How can a small helical protein match a surface where greasy and charged groups lie side by side? The site in question, on an N-acetyltransferase from Paenibacillaceae, mixes aromatic rings and aliphatic side chains with both acidic and basic residues. Covering nonpolar surface generally releases water to good effect, while burying a charge is costly unless it finds a partner.

The target sequence, which may be one domain of the enzyme, is: MNVRFAVVEDMKQLESFFSKHITRENKAVYNEEFFCPLGLRAAVKRRSVVVMNREDIIIAAARIYLKKNGTISLYQFAVEEQYRHKNLMKYLLSQIGYPIFSACPSNLAFNNYYMDSKWSFVETKEGMNIWKLEPDLLSESTFPN

The starting design, a 63-residue minibinder, is: SVFKERLRALGFSVDSPRVAYAVFMIERLAEQFEGDPDLTPEQKRQIRETYLENLKALAERAQ

This is the structural model for those sequences.
């Protein structure tokens, strides 16, 4: 499996991937209200989308934002259905090489995902629990310099 | 903030947990595109309107 930045050539597959996996039946925070193909293309061009491939097929993707302070905000992610309970999103994110922050409303059961996946709780701010994932510093970064 | 203001102007509550979360996340997604020098003003408007229409649909379902 390969973790890399998405490129513009990925857009057709990536749009299909997100639209397939962002549904009401998915009780996670993957909601159709966040889907915007033009916004996704802009994020790809800014190197703000990371993908995991198996044999040239996207099986996980994350929309992120690298801040000037060297930390990343996680905005949106999806994992192919057959891989969802294997903690692949944590693995993908840990390869990026920067601390990752994600927000989840404090009253959602999805906070159990962050707790069970060993994200570090940071604080509750404006009704949101803020979770942090430290990078995997034992291997070289998968991101180009 | 613009998304909250637009929903309130349309008569929707922004206090339900689902709508509040969606607004919070979409405001952060907006940070990526509003400062993007490679997007035209028209493209930025299209992205904003897409997110607003998505939020409106969500808010209608939450009521």
């Amino acid at each position: 499996m390969n973790v890399r930045f998405a490129v513009v050539e990925d857009m057709k597959q990536l749009e299909s991937f997100f639209s397939k996996h962002i549904t009401r039946e998915n009780k996670a925070v993957y909601n159709e209200e966040f889907f915007c193909p033009l916004g996704l293309r802009a994020a790809v061009k800014r190197r703000s989308v990371v993908v995991m491939n198996r044999e040239d097929i996207i099986i996980a993707a994350a929309r992120i934002y690298l801040k000037k302070n060297g930390t990343i905000s996680l905005y949106q992610f999806a994992v192919e259905e057959q891989y969802r309970h294997k903690n692949l999103m944590k693995y993908l994110l840990s390869q990026i090489g920067y601390p990752i922050f994600s927000a989840c409303p404090s009253n959602l059961a999805f906070n159990n995902y962050y707790m069970d996946s060993k994200w570090s709780f940071v604080e509750t701010k404006e009704g949101m629990n803020i979770w942090k994932l430290e990078p995997d510093l034992l291997s070289e970064s998968t991101f180009p310099n | 903030s613009v998304f909250k203001e637009r929903l309130r102007a349309l008569g929707f509550s922004v206090d339900s947990p689902r709508v509040a979360y969606a607004v919070f996340m979409i405001e952060r997604l907006a940070e990526q595109f509003e400062g993007d020098p490679d997007l035209t003003p028209e493209q930025k408007r299209q992205i904003r309107e897409t997110y607003l229409e998505n939020l409106k649909a969500l808010a209608e379902r939450a009521q």

All structures and outcomes here are computed rather than measured, and real binding may differ.

The binder meets the target mainly through its second and third helices. Each trial edits the parent sequence, meaning the best design so far, and is compared with it. Edited residues always belong to the binder.

What happens with Ala22 to Leu and Ile26 to Leu, both in helix 2? The pair ranks worse. In the parent sequence, Ala22 rests against target Glu33 and Ile26 against target Phe34, but the variant cannot be placed reliably. Added bulk at 22 or altered branching at 26 may spoil a close fit, though the two cannot be told apart.

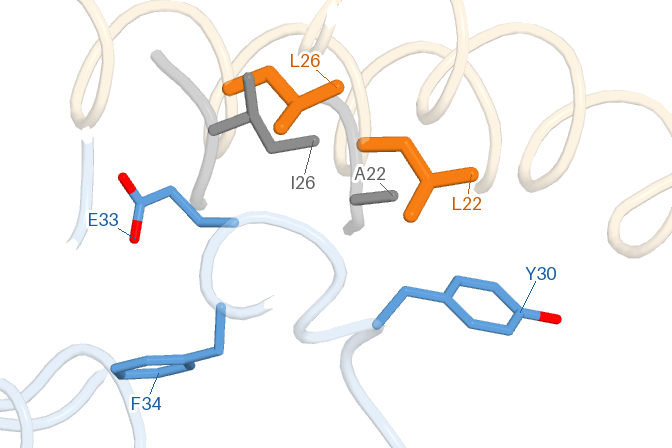
Ala22 to Leu and Ile26 to Leu near target Tyr30, Glu33 and Phe34, with old side chains gray, new ones orange and target residues blue. Each close-up shows one of several predicted models, with close polar atoms joined by dashes; the description keeps to bonds found in a majority of the models.

How does Phe33 to Glu, further along helix 2, fare? It is strongly favored by the calculation and enters the parent sequence. The phenylalanine has no consistent partner, whereas the glutamate lies against target Gly39 and forms salt bridges with target Arg46 and Arg63. Binder Gln32 also gains a hydrogen bond to target Arg46, and binder Arg28 is no longer near the like charge of target Lys67. Pairing a carboxylate with two arginines is the likely source of the gain.

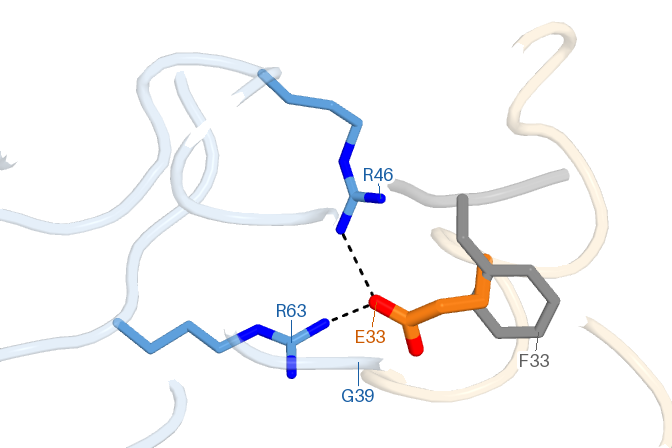
Phe33 to Glu with target Gly39, Arg46 and Arg63.

What about Arg18 to Asn in helix 2, with Asn54 to Ile in helix 3? Predicted affinity decreases. Position 18 trades a salt bridge with target Glu33 for contact with target Val29. Position 54 gives up hydrogen bonds to the backbone of target Glu33 and Phe35, and touches target Phe34 instead. Both edits remove polar links to the same patch, so either could be responsible.

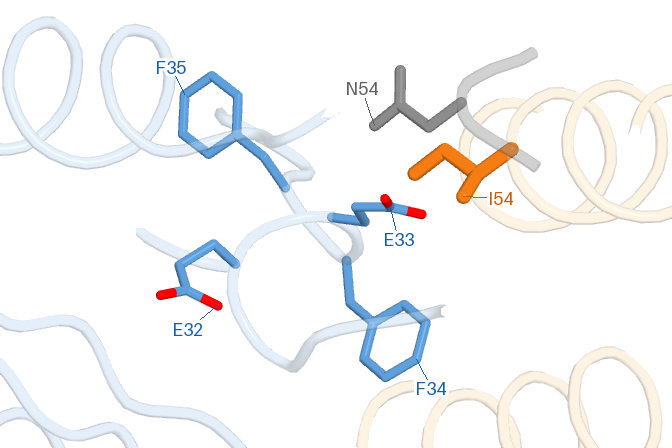
Asn54 to Ile beside target Glu32, Glu33, Phe34 and Phe35.

What follows from Arg28 to Tyr in helix 2 and Gln43 to Met in helix 3? The combination is expected to hurt a great deal. Arg28 lies against target Tyr75, while the tyrosine finds no lasting contact. Met43 only grazes target Leu38, where the glutamine sits snugly, and binder Tyr51 loses target Phe34. Packing thins in several places, but these changes do not clearly explain so large a drop.

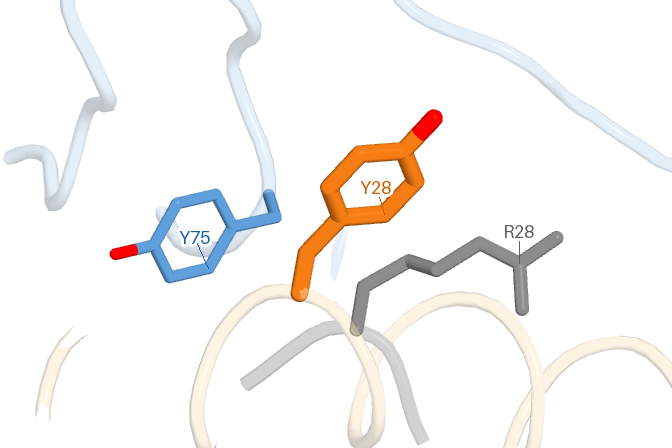
Arg28 to Tyr with target Tyr75.

How do Tyr21 to Phe and Glu33 to Tyr act together in helix 2? They rank far worse. The parent's Tyr21 touches target Leu108 and its Glu33 bridges target Arg46 and Arg63, whereas the variant has no dependable placement. A neutral tyrosine cannot form those salt bridges, which is a plausible cause, although losing the hydroxyl at 21 may also matter.

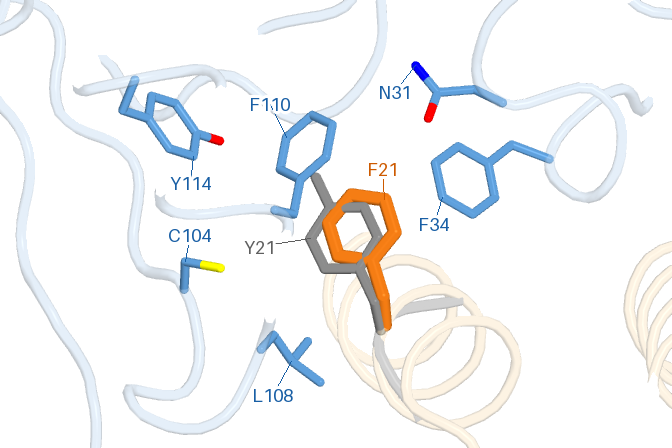
Tyr21 to Phe, overlaid on the parent's pose, among target Asn31, Phe34, Cys104, Leu108, Phe110 and Tyr114.

What do Asn54 to Glu and Leu58 to Phe do in helix 3? They are computed to be very unfavorable. Both original residues touch target Glu33, and Asn54 hydrogen bonds to the backbone there. The variant sits differently, with Glu54 pairing with target Arg41 and Lys45 and Phe58 meeting target Leu38. The new salt bridges apparently fail to compensate for giving up the original arrangement.

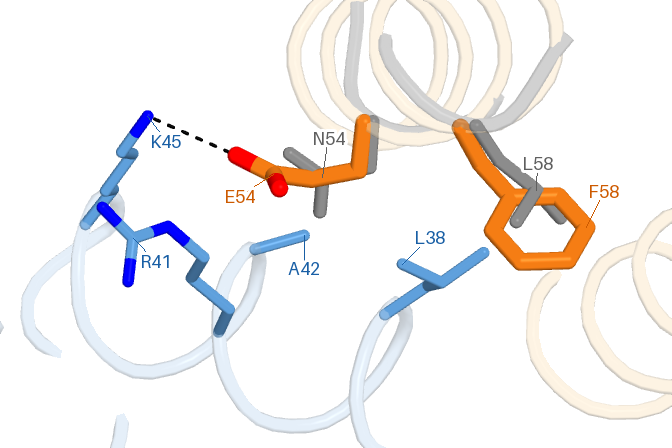
Asn54 to Glu and Leu58 to Phe, with the binders superimposed, near target Leu38, Arg41, Ala42 and Lys45.

Where does Thr50 to Met, in helix 3, rank? It ranks about the same, and the parent sequence keeps threonine. Methionine retains the contact with target Cys36 and reaches target Pro37, while binder Gln43 loses target Leu38. The gain and loss may simply cancel.

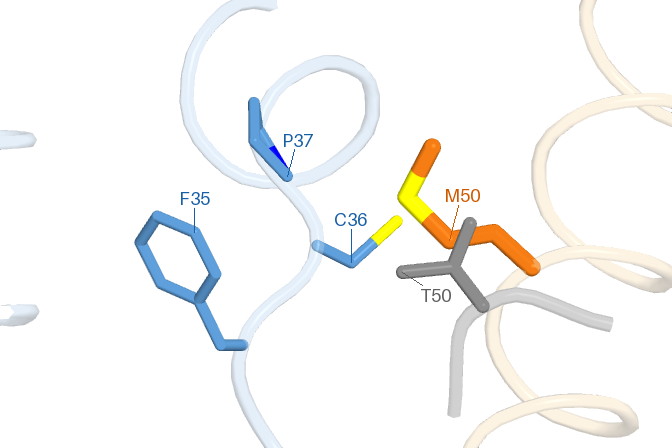
Thr50 to Met beside target Phe35, Cys36 and Pro37.

What comes of Phe24 to Ile with Glu33 to Arg, both in helix 2? Predicted affinity decreases sharply. In the parent sequence, Phe24 covers target Ala103 and Met128, and binder Glu33 pairs with two arginines. The variant adopts another pose, in which Ile24 merely brushes target Leu66 and Arg33 skims target Asn145. Repulsion from target Arg46 and Arg63 is a reasonable suspect, but the lost ring could contribute.

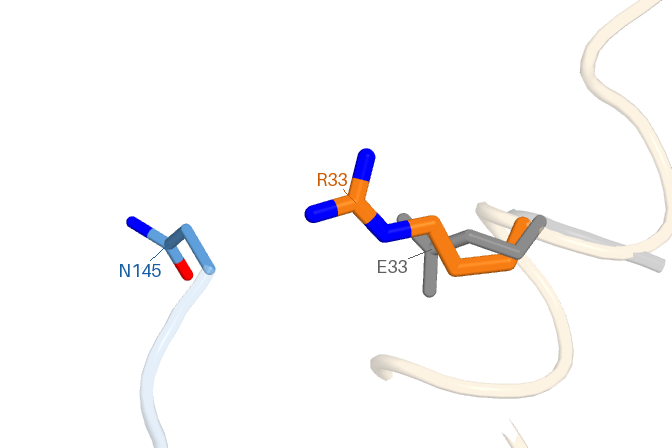
Glu33 to Arg, with the binders superimposed, near target Asn145.

How does Ile26 to Arg compare? It is strongly disfavored by the calculation. Isoleucine nestles against target Glu33 and Phe34, and arginine replaces that packing with a hydrogen bond to the backbone of target Glu33. Binder Ala22, Met25 and Glu33 also lose their respective contacts with target Glu33, Phe34 and Gly39. A long, charged side chain seems to disturb the fit along helix 2.

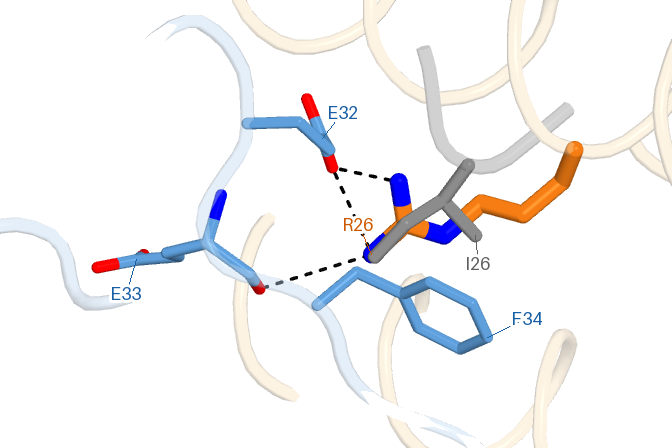
Ile26 to Arg with target Glu32, Glu33 and Phe34.

What is the effect of Tyr21 to Glu? It ranks far worse. The tyrosine touches target Leu108, while the glutamate lies against target Pro105 and Met128, and binder Tyr51 loses target Phe34. These nonpolar neighbors probably offer a carboxylate little in return for the water it must shed.

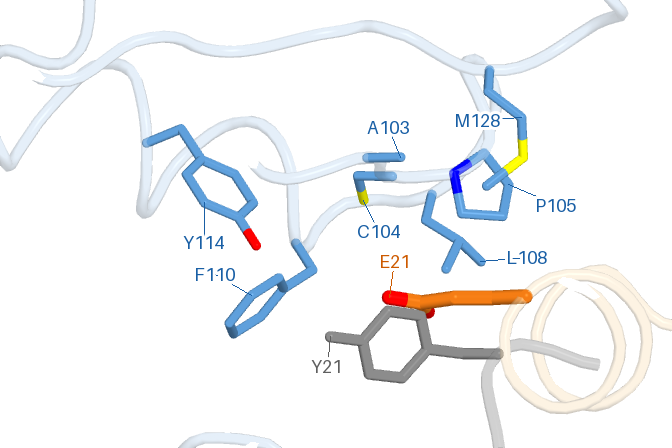
Tyr21 to Glu among target residues including Pro105, Leu108 and Met128.

And what of Tyr21 to Val? This is computed to be highly unfavorable. Valine touches target Pro105 instead of Leu108. Nearby, binder Met25 gains target Met128 but loses target Tyr75, and binder Phe24 and Leu29 lose target Ala103 and Arg63, respectively. Being nonpolar does not appear sufficient at 21, where reach and shape may also count.

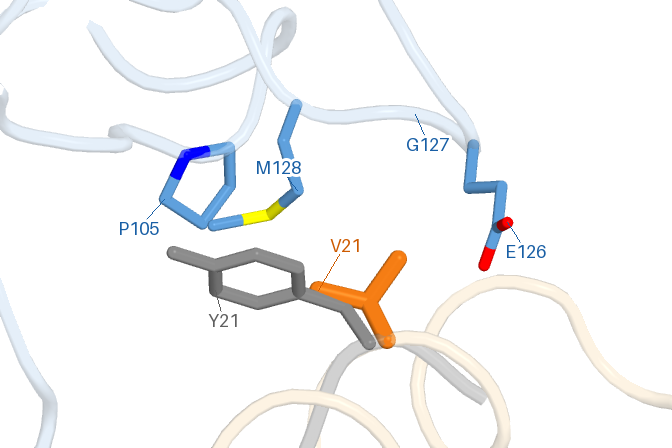
Tyr21 to Val, with the binders superimposed, near target Pro105, Glu126, Gly127 and Met128.

What does Thr50 to Asp bring? It is expected to hurt. Aspartate touches target Cys36 just as threonine does, but binder Gln43 loses target Leu38 and binder Tyr51 loses target Phe34. Binder Tyr21 gains a hydrogen bond to the backbone of target Ala103. Since methionine is tolerated at 50, the difficulty may be the charge beside a largely nonpolar patch.

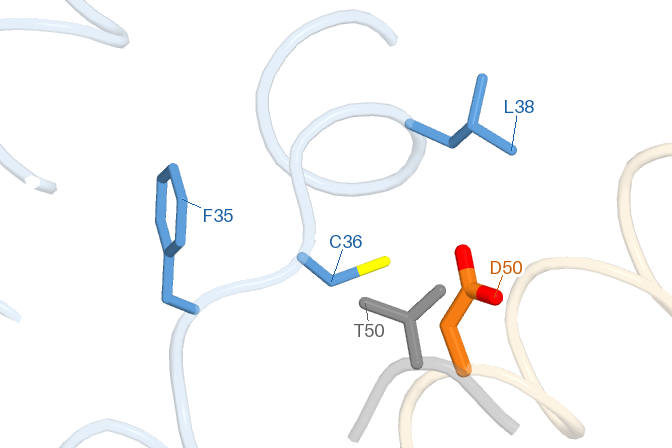
Thr50 to Asp beside target Phe35, Cys36 and Leu38.

How do the helix 2 neighbors Arg28 to Gly and Leu29 to Met fare? Predicted affinity increases, and both edits join the parent sequence. Glycine keeps only a trace of the arginine's contact with target Tyr75, while methionine touches the same target residues as leucine: Phe34, Arg63 and Tyr75. Binder Arg18 gains a hydrogen bond to the backbone of target Arg24, and binder Tyr51 loses target Phe34. Flexible methionine may fit better, or removing a positive charge near basic target residues may help, but neither edit is tested alone.

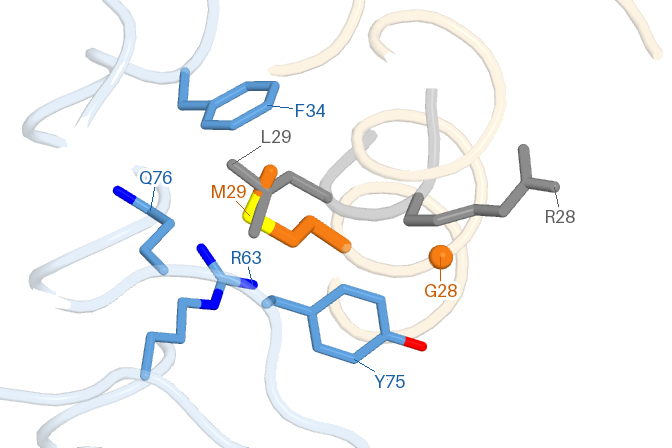
Arg28 to Gly and Leu29 to Met with target Phe34, Arg63, Tyr75 and Gln76.

What happens with Tyr21 to Met in this background? It ranks far worse. The parent's tyrosine now lies against target Phe34, Pro105 and Met128. Methionine keeps the latter two but misses Phe34, and binder Arg18 loses its bond to target Arg24. Together with the glutamate and valine results, this suggests that tyrosine's broad ring, perhaps with its hydroxyl, is hard to replace.

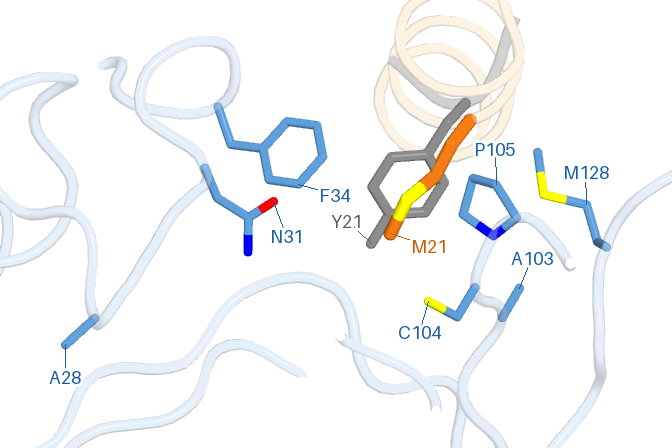
Tyr21 to Met among target residues including Phe34, Pro105 and Met128.

What about Ala22 to Arg in helix 2, with Ile47 to Phe in helix 3? The calculation strongly disfavors them. Ala22 sits against target Glu33, and Ile47 fits among target Cys36, Leu38 and Gly39. The variant yields no trustworthy pose, so its contacts are unknown. Both edits add bulk, and crowding at either site is possible.

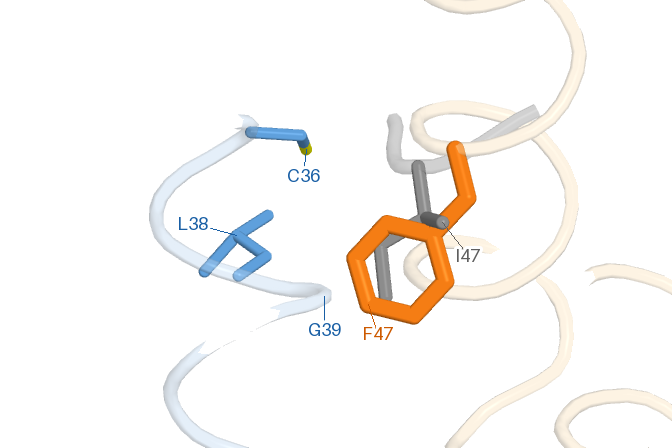
Ile47 to Phe with target Cys36, Leu38 and Gly39.

How does Gln32 to Glu, in helix 2, turn out? It is computed to be unfavorable. Glutamine hydrogen bonds to target Arg46 and touches target Tyr65. Glutamate keeps that Tyr65 contact and forms salt bridges with target Arg46 and Arg63, while binder Arg18 loses its bond to target Arg24. The local contacts look attractive and do not explain the result. Binder Glu33 and Asp36 already engage this basic patch, so another acid may add more repulsion and desolvation cost than attraction.

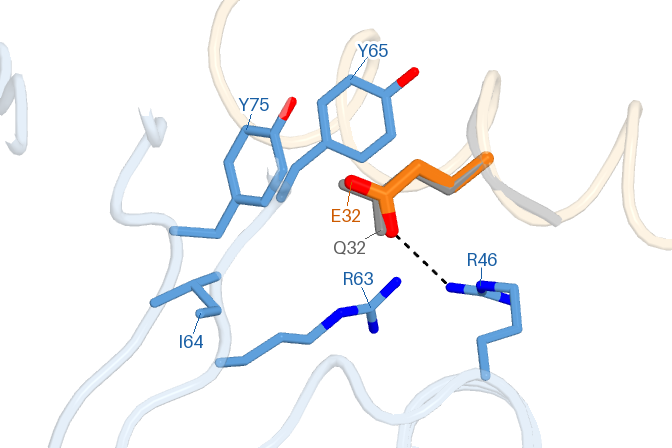
Gln32 to Glu near target Arg46, Arg63, Ile64, Tyr65 and Tyr75.

What does Asn54 to Glu do alone? Predicted affinity decreases steeply. Asparagine hydrogen bonds to the backbone of target Glu33 and Phe35, whereas the variant cannot be positioned with any certainty. A glutamate side chain normally cannot donate hydrogen bonds, and it would bring negative charge toward target Glu32 and Glu33. A need for the amide would also fit the earlier paired edits involving 54.

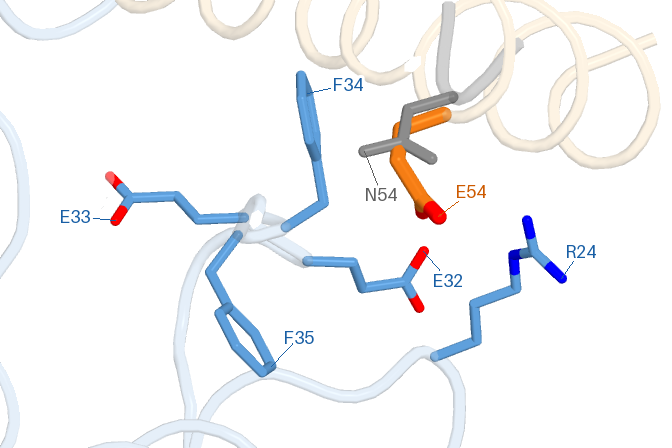
Asn54 to Glu with target Arg24, Glu32, Glu33, Phe34 and Phe35.

What results from Tyr21 to Phe with Met29 to Tyr? The pair is expected to hurt greatly. Phe21 keeps target Phe34 and Pro105 but loses Met128. Tyr29 retains methionine's partners and adds a hydrogen bond to the backbone of target Tyr75, yet binder Tyr51 and Arg18 lose their hydrogen bonds to target Arg63 and Arg24, respectively. The missing hydroxyl at 21, the bulkier side chain at 29, or both may be at fault.

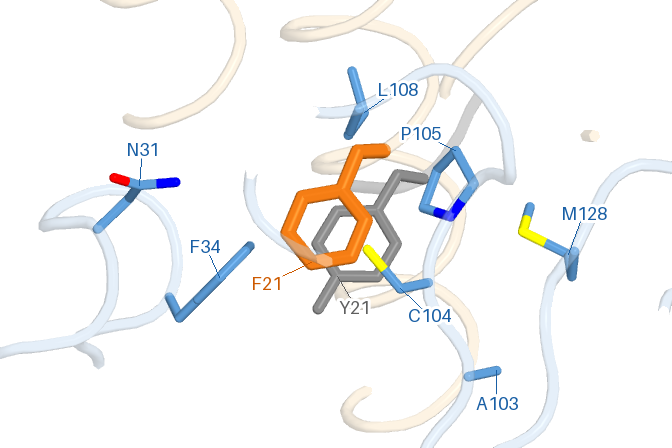
Tyr21 to Phe among target residues including Phe34, Pro105 and Met128.

How do Arg18 to Glu and Met29 to Phe compare with the parent sequence? They rank far worse. Arg18 engages target Arg24, Asn26 and Glu33, while the glutamate holds no stable contact. Phe29 keeps methionine's partners and adds target Gln76. Binder Tyr21 shifts from target Phe34 and Met128 to Leu108, and binder Glu33 loses target Gly39. Reversing the charge opposite target Glu33 is a plausible cost, though the ring at 29 may also displace the helix.

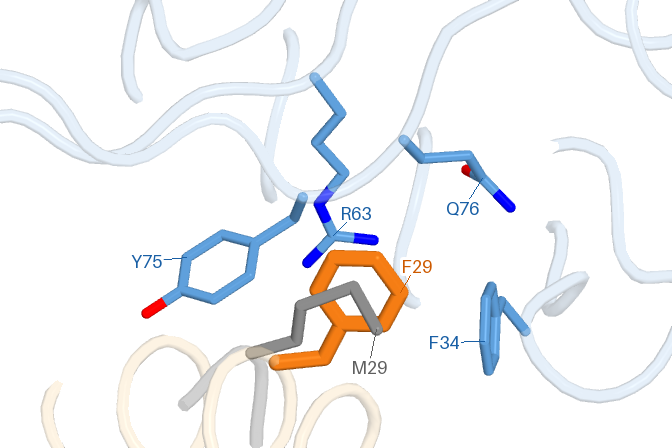
Met29 to Phe with target Phe34, Arg63, Tyr75 and Gln76.

The best design overall carries Phe33 to Glu, Arg28 to Gly and Leu29 to Met. It ranks far better than the start, and its interface is predicted with confidence.

Its sequence is: SVFKERLRALGFSVDSPRVAYAVFMIEGMAEQEEGDPDLTPEQKRQIRETYLENLKALAERAQ

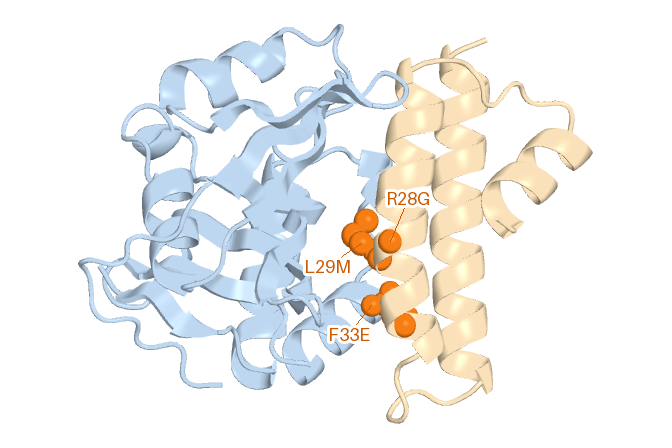
The whole final complex, with the target pale blue, the binder pale orange and the side chains that differ from the start as orange spheres.

Against this target, the predictions most clearly favor an acid at binder position 33, facing target Arg46 and Arg63, with neutral glutamine beside it at 32. Along helix 2 they favor tyrosine at 21 against target Phe34, Pro105 and Met128, and nonpolar isoleucine at 26 against target Phe34. Glycine at 28 and methionine at 29 are favored as a pair. On helix 3 they favor asparagine at 54 for its bonds to the target backbone, and an uncharged residue, threonine or methionine, at 50.

The preferred design also keeps Arg18 and the small Ala22 against target Glu33, Phe24 over target Ala103 and Met128, and Ile47 near target Cys36 and Leu38, although these positions are tested only in paired edits.

The predictions argue against glutamate, valine or methionine at 21, arginine at 26, and acids at 32, 50 or 54. With less certainty about which edit is responsible, they also disfavor aromatic rings at 29 and tyrosine or arginine in place of the acid at 33. A new salt bridge or hydrogen bond is not enough in itself: the calculation appears to reward one that suits the surrounding charges and preserves the existing packing.